Mutations in an antibody Fv modelled against a Streptomyces LmrA/YxaF-like protein

The target is a transcriptional regulator LmrA/YxaF-like C-terminal domain-containing protein from an unclassified Streptomyces.

Target sequence: MAAAEAFARWRSLVHDKLRSSGISESYAHDLAHTVISAIEGAELAAQVFRSKEPLEIAGKRLARLITLHQ

Starting Fv, numbered sequentially along each chain (H: marks heavy-chain residues, L: light-chain residues, and target residues have no prefix): VH: QVQLVQSGAEVKKPGASVKVSCKASGYTLTYPNINWVRQAPGQGLEWMGWISLNSGITNYAQKVQGRVTMTADTSTSTAYMDLRSLRSDDTAVYYCARLIIEDTPDRYIISAVWGQGTTVTVSS VL: DIVMTQTPLSLSVTPGQPASISCKSSQSLLIIPGYTPLYWYLQKPGQPPQLLIYEASNRASGVPDRFSGSGSGTDFTLKISRVEAEDVGIYYCMQDFQSPKTFGQGTKVEIK

Here is the predicted structure of the unmutated complex.
Amino acid sequence: MAAAEAFARWRSLVHDKLRSSGISESYAHDLAHTVISAIEGAELAAQVFRSKEPLEIAGKRLARLITLHQ
Amino acid sequence: QVQLVQSGAEVKKPGASVKVSCKASGYTLTYPNINWVRQAPGQGLEWMGWISLNSGITNYAQKVQGRVTMTADTSTSTAYMDLRSLRSDDTAVYYCARLIIEDTPDRYIISAVWGQGTTVTVSS
Amino acid sequence: DIVMTQTPLSLSVTPGQPASISCKSSQSLLIIPGYTPLYWYLQKPGQPPQLLIYEASNRASGVPDRFSGSGSGTDFTLKISRVEAEDVGIYYCMQDFQSPKTFGQGTKVEIK
């Protein structure tokens, strides 16, 4: 699966998760894009520092962001 | 500090309705959803739906769609679950729950809160 | 609906010995790396359920470190390194990947 396809799938899953917890369409759209942008930045940091740690940290903190509205 | 206190046990006949209340103390905007989960005697847990105490938005399990209405009174921080057209297989303990919450003094400590349960018995 | 399948359904353990419970989902529960909404609850006799593990591997507040969760995708495991008398009850996994939220059938843990 290409990287762009993985990011699009994750964005869709985040969007749907946020919508199912009652977040409006406009906020769910914006938050899903923000989450994926953060993951993309963490991917770059992981490459630069040759470590999985930046992506692991981002995932854990973004899980808190996604669940704030539940 | 967060607690959920439910109304008392109910005995109903088939075809009747029951309304269970769930009063939240220590309410938080971060995790506004009150979930309803039931457990028939000797059986596992079955999710029925949730209601947001903030917005009143609901999400119902398809199995109970059309028979359930969940409401909220934000002034008293109380959620209600009204189940209509009761059948004998609706006999269960009904729980309200915040399935996941953050501990307010430490944002990154995660827990859950469940009400004590309300026994609803549906019999002829 | 996502089906959650627990094995075993019943477990009898000598105090101080380990226990392991499997939970398998009918589809992947991964949202993004770091967020897999898979939860473990314990229902002690006569009590409502209590949260043990959130998001596959994180202990909830006040949960002893003898409890650990692991797994990803579709295969998840709860381990108790040394079972104590207060660990008796029914253990449930739950998914919150999509509506409706669904629970496993439960695993009853008893002391023999």

All structures and effects described here come from computational prediction, and none has been measured.

Step 1 places phenylalanine at H:Tyr108 and glutamate at L:Tyr54, and is predicted to diminish binding greatly. In the starting design, H:Tyr108 in CDR-H3 rests against Arg61, while the framework residue L:Tyr54 only grazes Arg64. The mutations remove a hydroxyl and add a negative charge, but the variant cannot be placed reliably on the target, so contacts do not explain the loss. The starting design remains the incumbent.

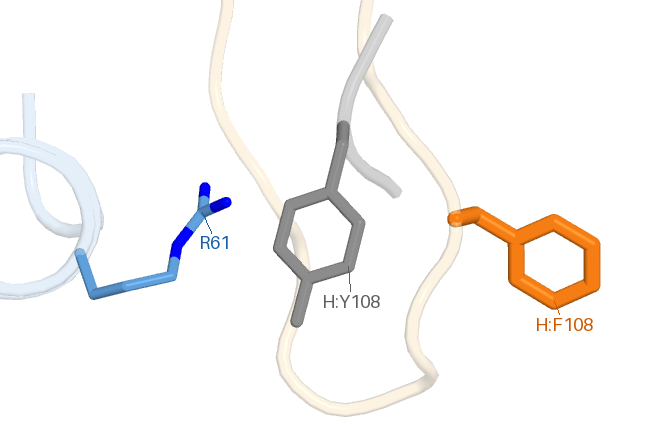
Phenylalanine in place of H:Tyr108, overlaid on the earlier pose near Arg61, with the old side chain gray, the new one orange and the target blue. The close-ups each come from a single predicted structure, whose polar contacts are dashed; the text counts only contacts that most of the models share.

Step 2, with asparagine in place of H:Pro32 and glutamate in place of L:Tyr35, is strongly disfavored by the calculation. The proline lies against His69, and the tyrosine, in CDR-L1, contacts Lys17, Ala63, Ile66 and Thr67 while hydrogen bonding to Gln70. No dependable pose emerges. Glutamate probably covers this partly nonpolar surface poorly, although the loss of proline may also matter.

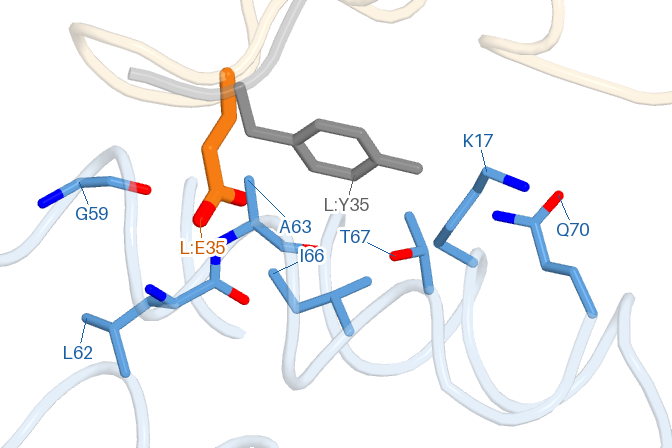
Glutamate in place of L:Tyr35, overlaid on the earlier pose among Lys17, Ala63, Ile66, Thr67 and Gln70.

Step 3 introduces tyrosine in place of L:Pro33 and glutamine in place of L:Tyr54, and predicted binding falls sharply. L:Pro33 originally sits against Trp10, and the variant's placement is uncertain. Proline restricts the backbone, so replacing it may unsettle CDR-L1, but that effect cannot be separated from the framework mutation.

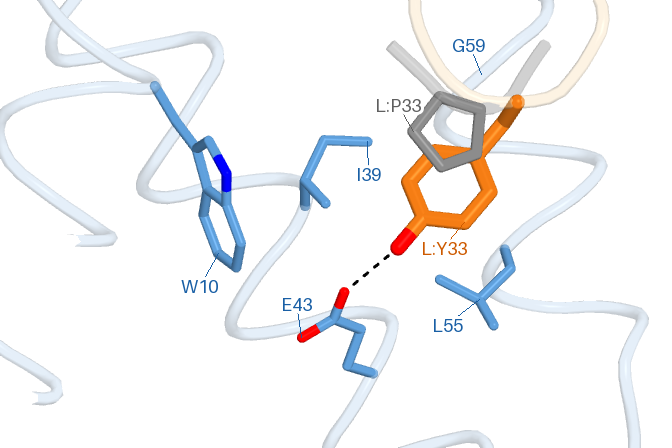
Tyrosine in place of L:Pro33, with Trp10, Ile39, Glu43, Leu55 and Gly59.

Step 4 combines leucine in place of H:Tyr108 with glycine in place of L:Asp96, a pair the calculation heavily disfavors. L:Asp96 in CDR-L3 holds Lys17 through a salt bridge and a backbone hydrogen bond. Although the new complex is too uncertain to inspect, glycine cannot supply that charge, and leucine offers Arg61 no aromatic face.

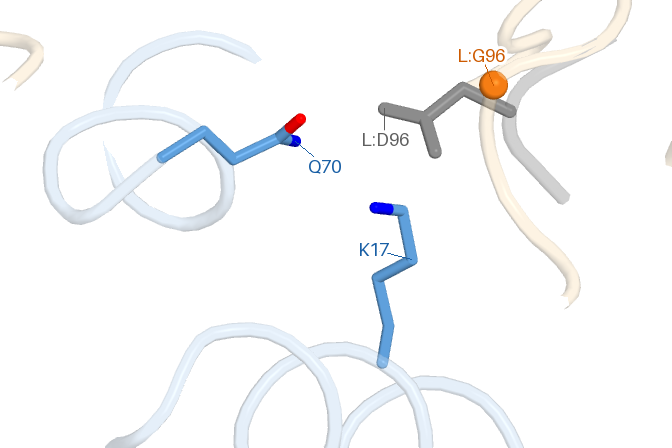
Glycine in place of L:Asp96, overlaid on the earlier pose beside Lys17 and Gln70.

In step 5, asparagine in place of H:Pro32 and glutamate in place of H:Asn33 are predicted to diminish binding substantially. The original CDR-H1 residues meet His69 and Gln70 at the end of the target chain. The variant has no reliable pose; changing both neighbors may disturb the loop shape that receives this tail.

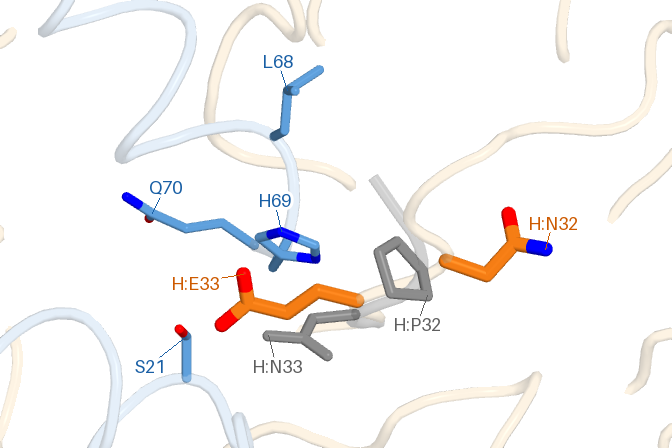
Asparagine in place of H:Pro32 and glutamate in place of H:Asn33, overlaid on the earlier pose near His69 and Gln70.

Step 6 puts aspartate in place of H:Tyr108 and serine in place of L:Gly34, and is predicted to boost binding. Where tyrosine simply leaned on Arg61, aspartate forms salt bridges with Lys60 and Arg61 and lies against Lys60. Serine turns glycine's marginal approach to Gly59 and Ala63 into close contact with Gly59 and a hydrogen bond to its backbone. Backbone hydrogen bonds also appear between H:Tyr31 and Leu68 and between H:Asn33 and Gln70. Charge pairing and the added hydrogen bonds may both contribute, and both mutations pass into the new incumbent.

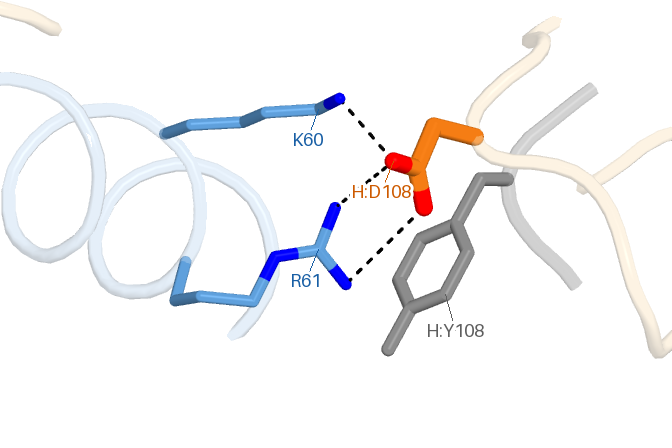
Aspartate in place of H:Tyr108, with Lys60 and Arg61.

Step 7 tries phenylalanine in place of H:Ile100 and tyrosine in place of L:Ile32, and is strongly disfavored by the calculation. H:Ile100 hardly reaches Arg64, whereas L:Ile32 nestles among Trp10, Ile39 and Ile66. A larger ring with a polar tip may fit that hydrophobic patch badly, though there is no trustworthy pose to confirm it.

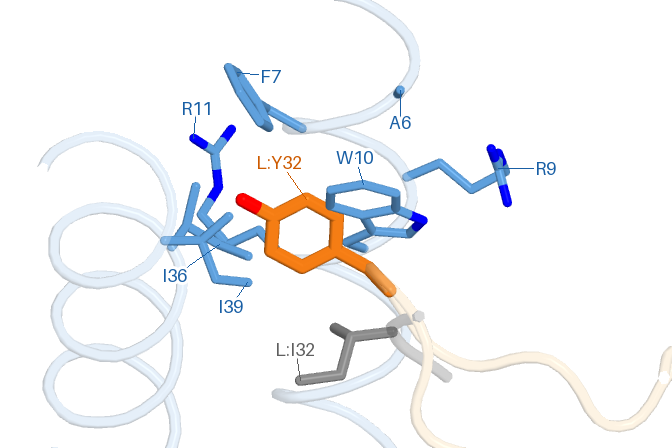
Tyrosine in place of L:Ile32, overlaid on the earlier pose near Phe7, Trp10, Ile36 and Ile39.

Step 8, with leucine in place of H:Ile100 and aspartate in place of L:Glu55, is predicted to diminish binding. Leucine gains contact with Thr67, but aspartate loses the glutamate's salt bridge to Arg64, presumably because it is shorter, and only brushes Ala63. H:Glu102 pairs with Arg64 instead, and H:Trp50 reaches Gly22. These gains apparently fail to offset the losses, which include the CDR-H1 backbone bonds to Leu68 and Gln70 and the contact of H:Pro32 with His69.

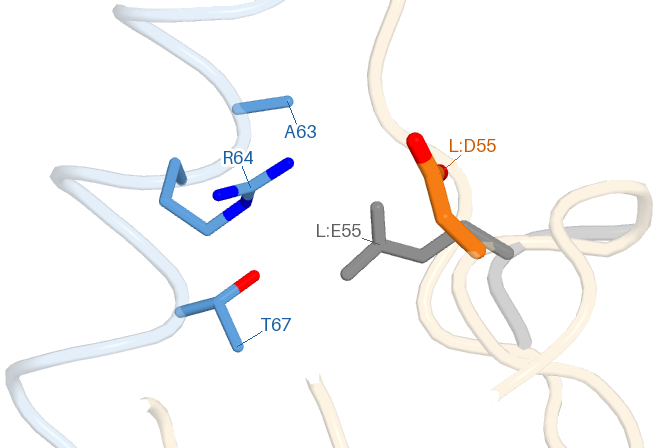
Aspartate in place of L:Glu55, with Ala63, Arg64 and Thr67.

Step 9 installs phenylalanine in place of both H:Thr30 and H:Tyr31, and computed binding drops steeply. H:Phe30 keeps the contact with Leu68 and adds His69. H:Phe31, however, merely skims Gln70, whereas tyrosine lay against Thr67 and Leu68 and hydrogen bonded to Arg64, Thr67 and, through its backbone, Leu68. L:Ile32 also loses Ile66. The tyrosine hydroxyl may help seat the loop, although the added bulk next door could also displace it.

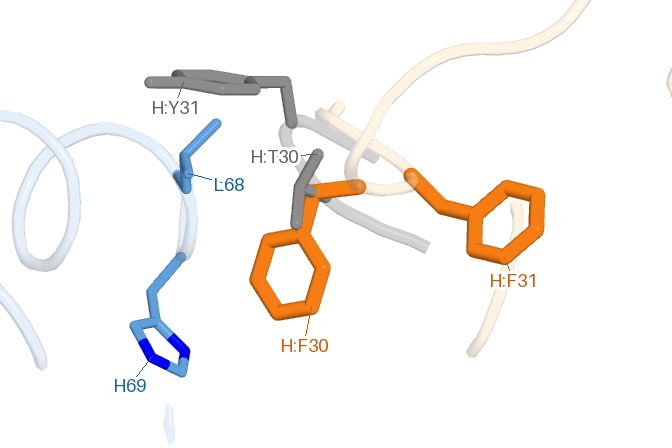
Phenylalanine in place of H:Thr30 and H:Tyr31 near Leu68 and His69, with the old binder overlaid on the new pose.

In step 10, aspartate in place of L:Ser34 and leucine in place of L:Phe97 are heavily disfavored by the calculation. The serine hydrogen bonds to the Gly59 backbone, and the phenylalanine covers Leu13. The variant finds no convincing placement. Aspartate may be a poor substitute for a neutral hydroxyl so close to the helix, and leucine may cover Leu13 less well.

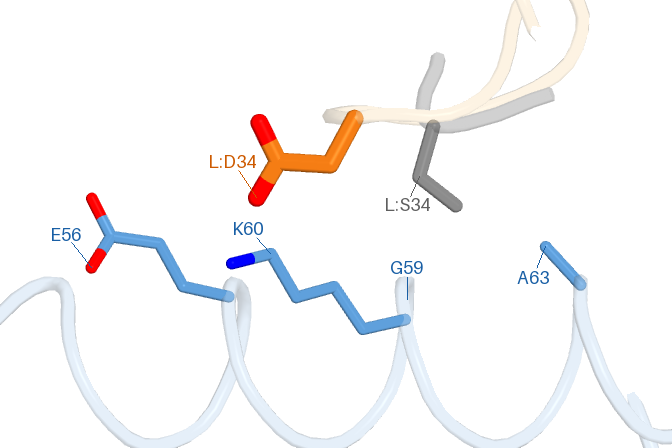
Aspartate in place of L:Ser34, with Glu56, Gly59, Lys60 and Ala63.

Step 11 brings leucine in place of H:Ile57 and phenylalanine in place of L:Leu30, and is favored by the calculation. Leucine grazes Gly22 just as isoleucine did, and phenylalanine adds a faint contact with Trp10 to the one with Leu13. Nearby, L:Ile31 gains a backbone hydrogen bond to Trp10 and H:Trp50 settles against Gly22, while L:Ile31 leaves Leu13 and L:Pro33 leaves Trp10. The mutated residues' own contacts explain little, so the benefit may be indirect. This design becomes the incumbent.

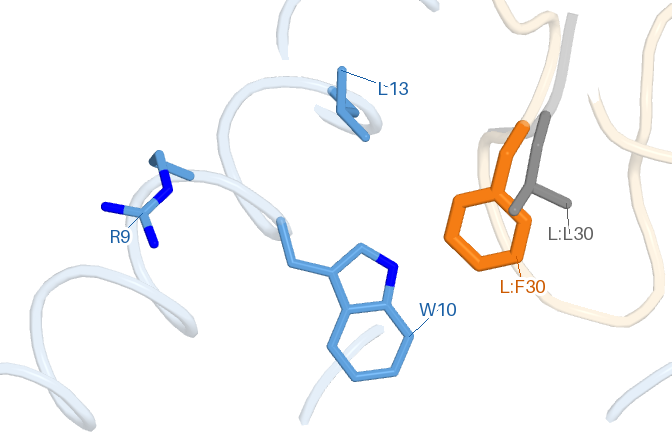
Phenylalanine in place of L:Leu30, with Arg9, Trp10 and Leu13.

Step 12 sets phenylalanine in place of H:Asp108 and leucine in place of L:Ile32, and is predicted to diminish binding greatly. Phenylalanine still touches Lys60 but forfeits the salt bridges. Leucine retains Trp10 and Ile39 while trading Val35 and Ile66 for Val14. H:Tyr31 also loses its hydrogen bonds to Thr67 and Leu68, and H:Ile110 parts from Arg64. Lost charge pairing and altered side-chain branching are both plausible causes.

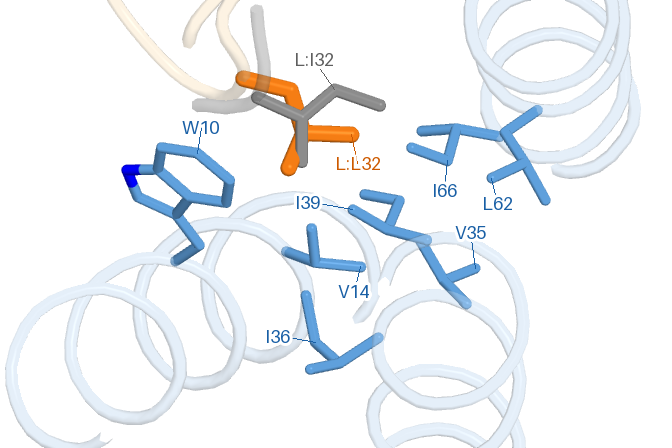
Leucine in place of L:Ile32, among Trp10, Val14, Val35, Ile39 and Ile66.

With isoleucine in place of H:Tyr31 and methionine in place of L:Ile32, step 13 is strongly disfavored by the calculation. H:Ile31 makes no lasting contact, giving up the hold on Thr67 and Leu68. Methionine reaches Val35, Leu62 and Ile66 but lets go of Trp10 and Ile39. Its CDR-L1 neighbors gain contacts with Trp10 and Leu13, while the heavy chain loses packing against Lys60, Arg64 and His69. The weakened heavy-chain contacts probably matter, but neither mutation is tested alone.

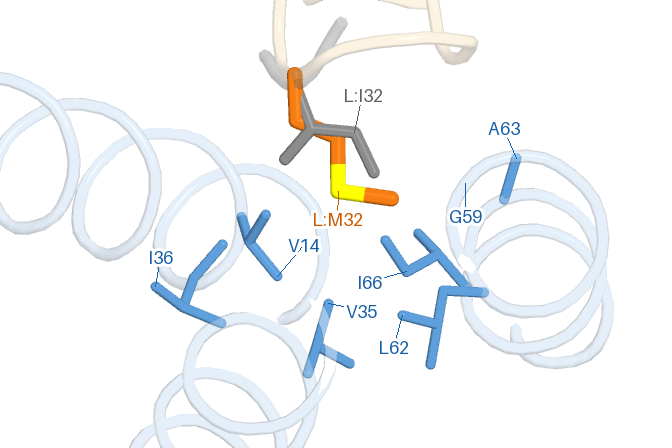
Methionine in place of L:Ile32, among Val14, Val35, Leu62 and Ile66.

Step 14 uses valine in place of H:Pro32 and tyrosine in place of L:Phe30, with a large fall in predicted binding. Tyrosine skirts Trp10 and Leu13 much as phenylalanine does. Valine loses His69 and scarcely meets Gln70, while H:Thr30 separates from Leu68 and H:Tyr31 from Thr67. These clustered losses suggest that proline helps shape CDR-H1, without excluding a cost from the tyrosine.

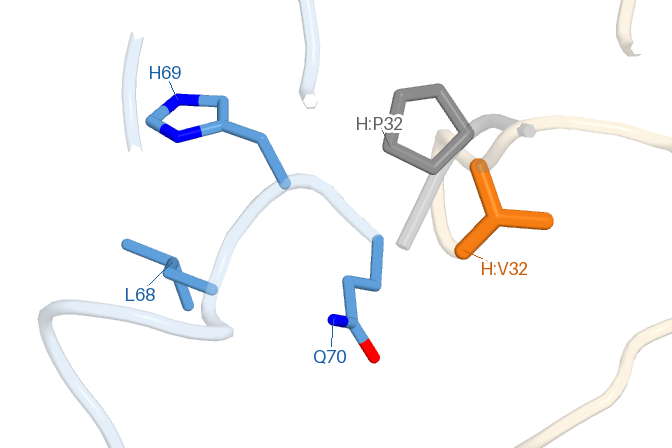
Valine in place of H:Pro32, with Leu68, His69 and Gln70.

Step 15 pairs asparagine in place of L:Tyr35 with arginine in place of L:Phe97, and the calculation disfavors it by a wide margin. The mutations remove the ring spanning Lys17, Ala63, Ile66 and Thr67 and the ring resting on Leu13. No reliable complex results, but a small amide and a charged side chain seem ill suited to replace that packing.

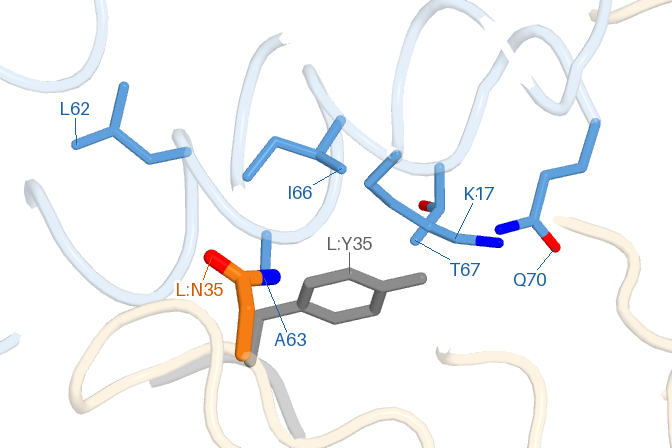
Asparagine in place of L:Tyr35, overlaid on the earlier pose among Lys17, Ala63, Ile66, Thr67 and Gln70.

In step 16, aspartate in place of H:Asn33 and histidine in place of L:Tyr35 are predicted to diminish binding severely. Both original residues hydrogen bond to Gln70, the asparagine through its backbone, and the variant's position is unresolved. Histidine may lack the reach of tyrosine, and an acid may be unwelcome beside the target's terminus, as step 5 also suggests.

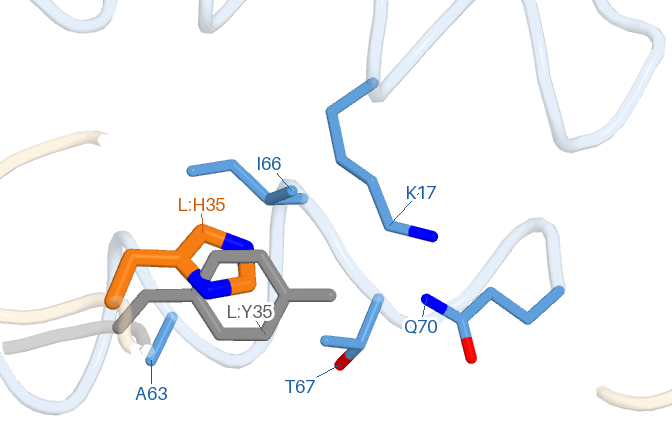
Histidine in place of L:Tyr35, overlaid on the earlier pose among Lys17, Ala63, Ile66, Thr67 and Gln70.

Step 17, with arginine in place of L:Phe30 and serine in place of L:Asp96, is strongly disfavored by the calculation. Arginine loses even the light contact with Trp10 and Leu13. Aspartate engaged Lys17 and Gln70, whereas serine makes only a backbone hydrogen bond to Gln70. The pose shifts: H:Trp50 meets Gln70 and L:Tyr35 hydrogen bonds to Thr67, but H:Thr30 leaves Leu68 and H:Tyr31 loses its bonds to Thr67 and Leu68. Together with step 4, this suggests that the Lys17 salt bridge helps orient the Fv.

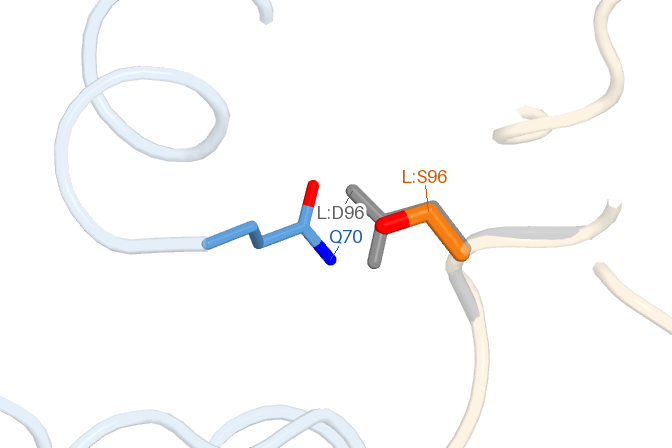
Serine in place of L:Asp96 near Gln70, with the old binder overlaid on the new pose.

The best design is the incumbent from step 11, which carries H:Leu57, H:Asp108, L:Phe30 and L:Ser34. It is predicted to bind far better than the starting Fv, and its interface is modelled with confidence.

Final sequence: VH: QVQLVQSGAEVKKPGASVKVSCKASGYTLTYPNINWVRQAPGQGLEWMGWISLNSGLTNYAQKVQGRVTMTADTSTSTAYMDLRSLRSDDTAVYYCARLIIEDTPDRDIISAVWGQGTTVTVSS VL: DIVMTQTPLSLSVTPGQPASISCKSSQSLFIIPSYTPLYWYLQKPGQPPQLLIYEASNRASGVPDRFSGSGSGTDFTLKISRVEAEDVGIYYCMQDFQSPKTFGQGTKVEIK

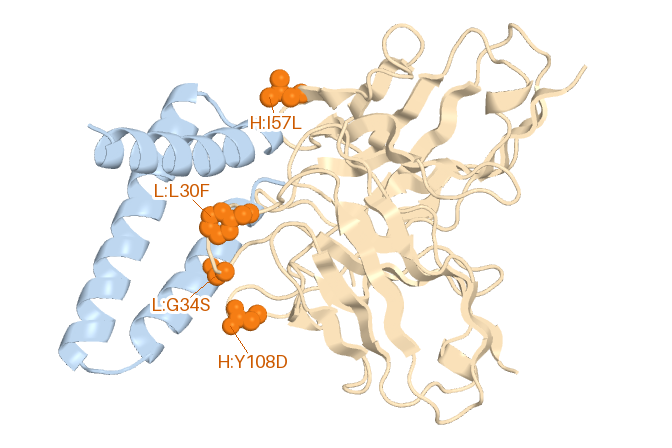
The final complex, with the target pale blue, the binder pale orange and side chains that differ from the start as orange spheres.

Against this target, the predictions favor acidic side chains facing the basic helical residues: H:Asp108 for Lys60 and Arg61, L:Asp96 for Lys17, and the longer L:Glu55 for Arg64. They also favor closely fitted nonpolar groups, with L:Ile32 among Trp10, Val35, Ile39 and Ile66, L:Ile31 on Val14 and Lys17, and L:Phe97 on Leu13. L:Tyr35 supplies a broad ring and a hydrogen bond to Gln70, and the small, neutral L:Ser34 suits Gly59. The stretch from Thr67 to Gln70 is held by H:Thr30, H:Tyr31, H:Pro32 and H:Asn33, partly through backbone bonds that appear sensitive to loop shape. H:Trp50 adds packing on Ser21 and Gly22, and H:Ile110 on Arg64.

The predictions disfavor designs that remove or shorten those acids, reshape L:Ile32, replace L:Tyr35, H:Tyr31, L:Phe97 or the prolines H:Pro32 and L:Pro33, or put an acid at H:Asn33 or L:Ser34. Because every step changes two residues, these preferences are inferences, best supported where several different pairs agree.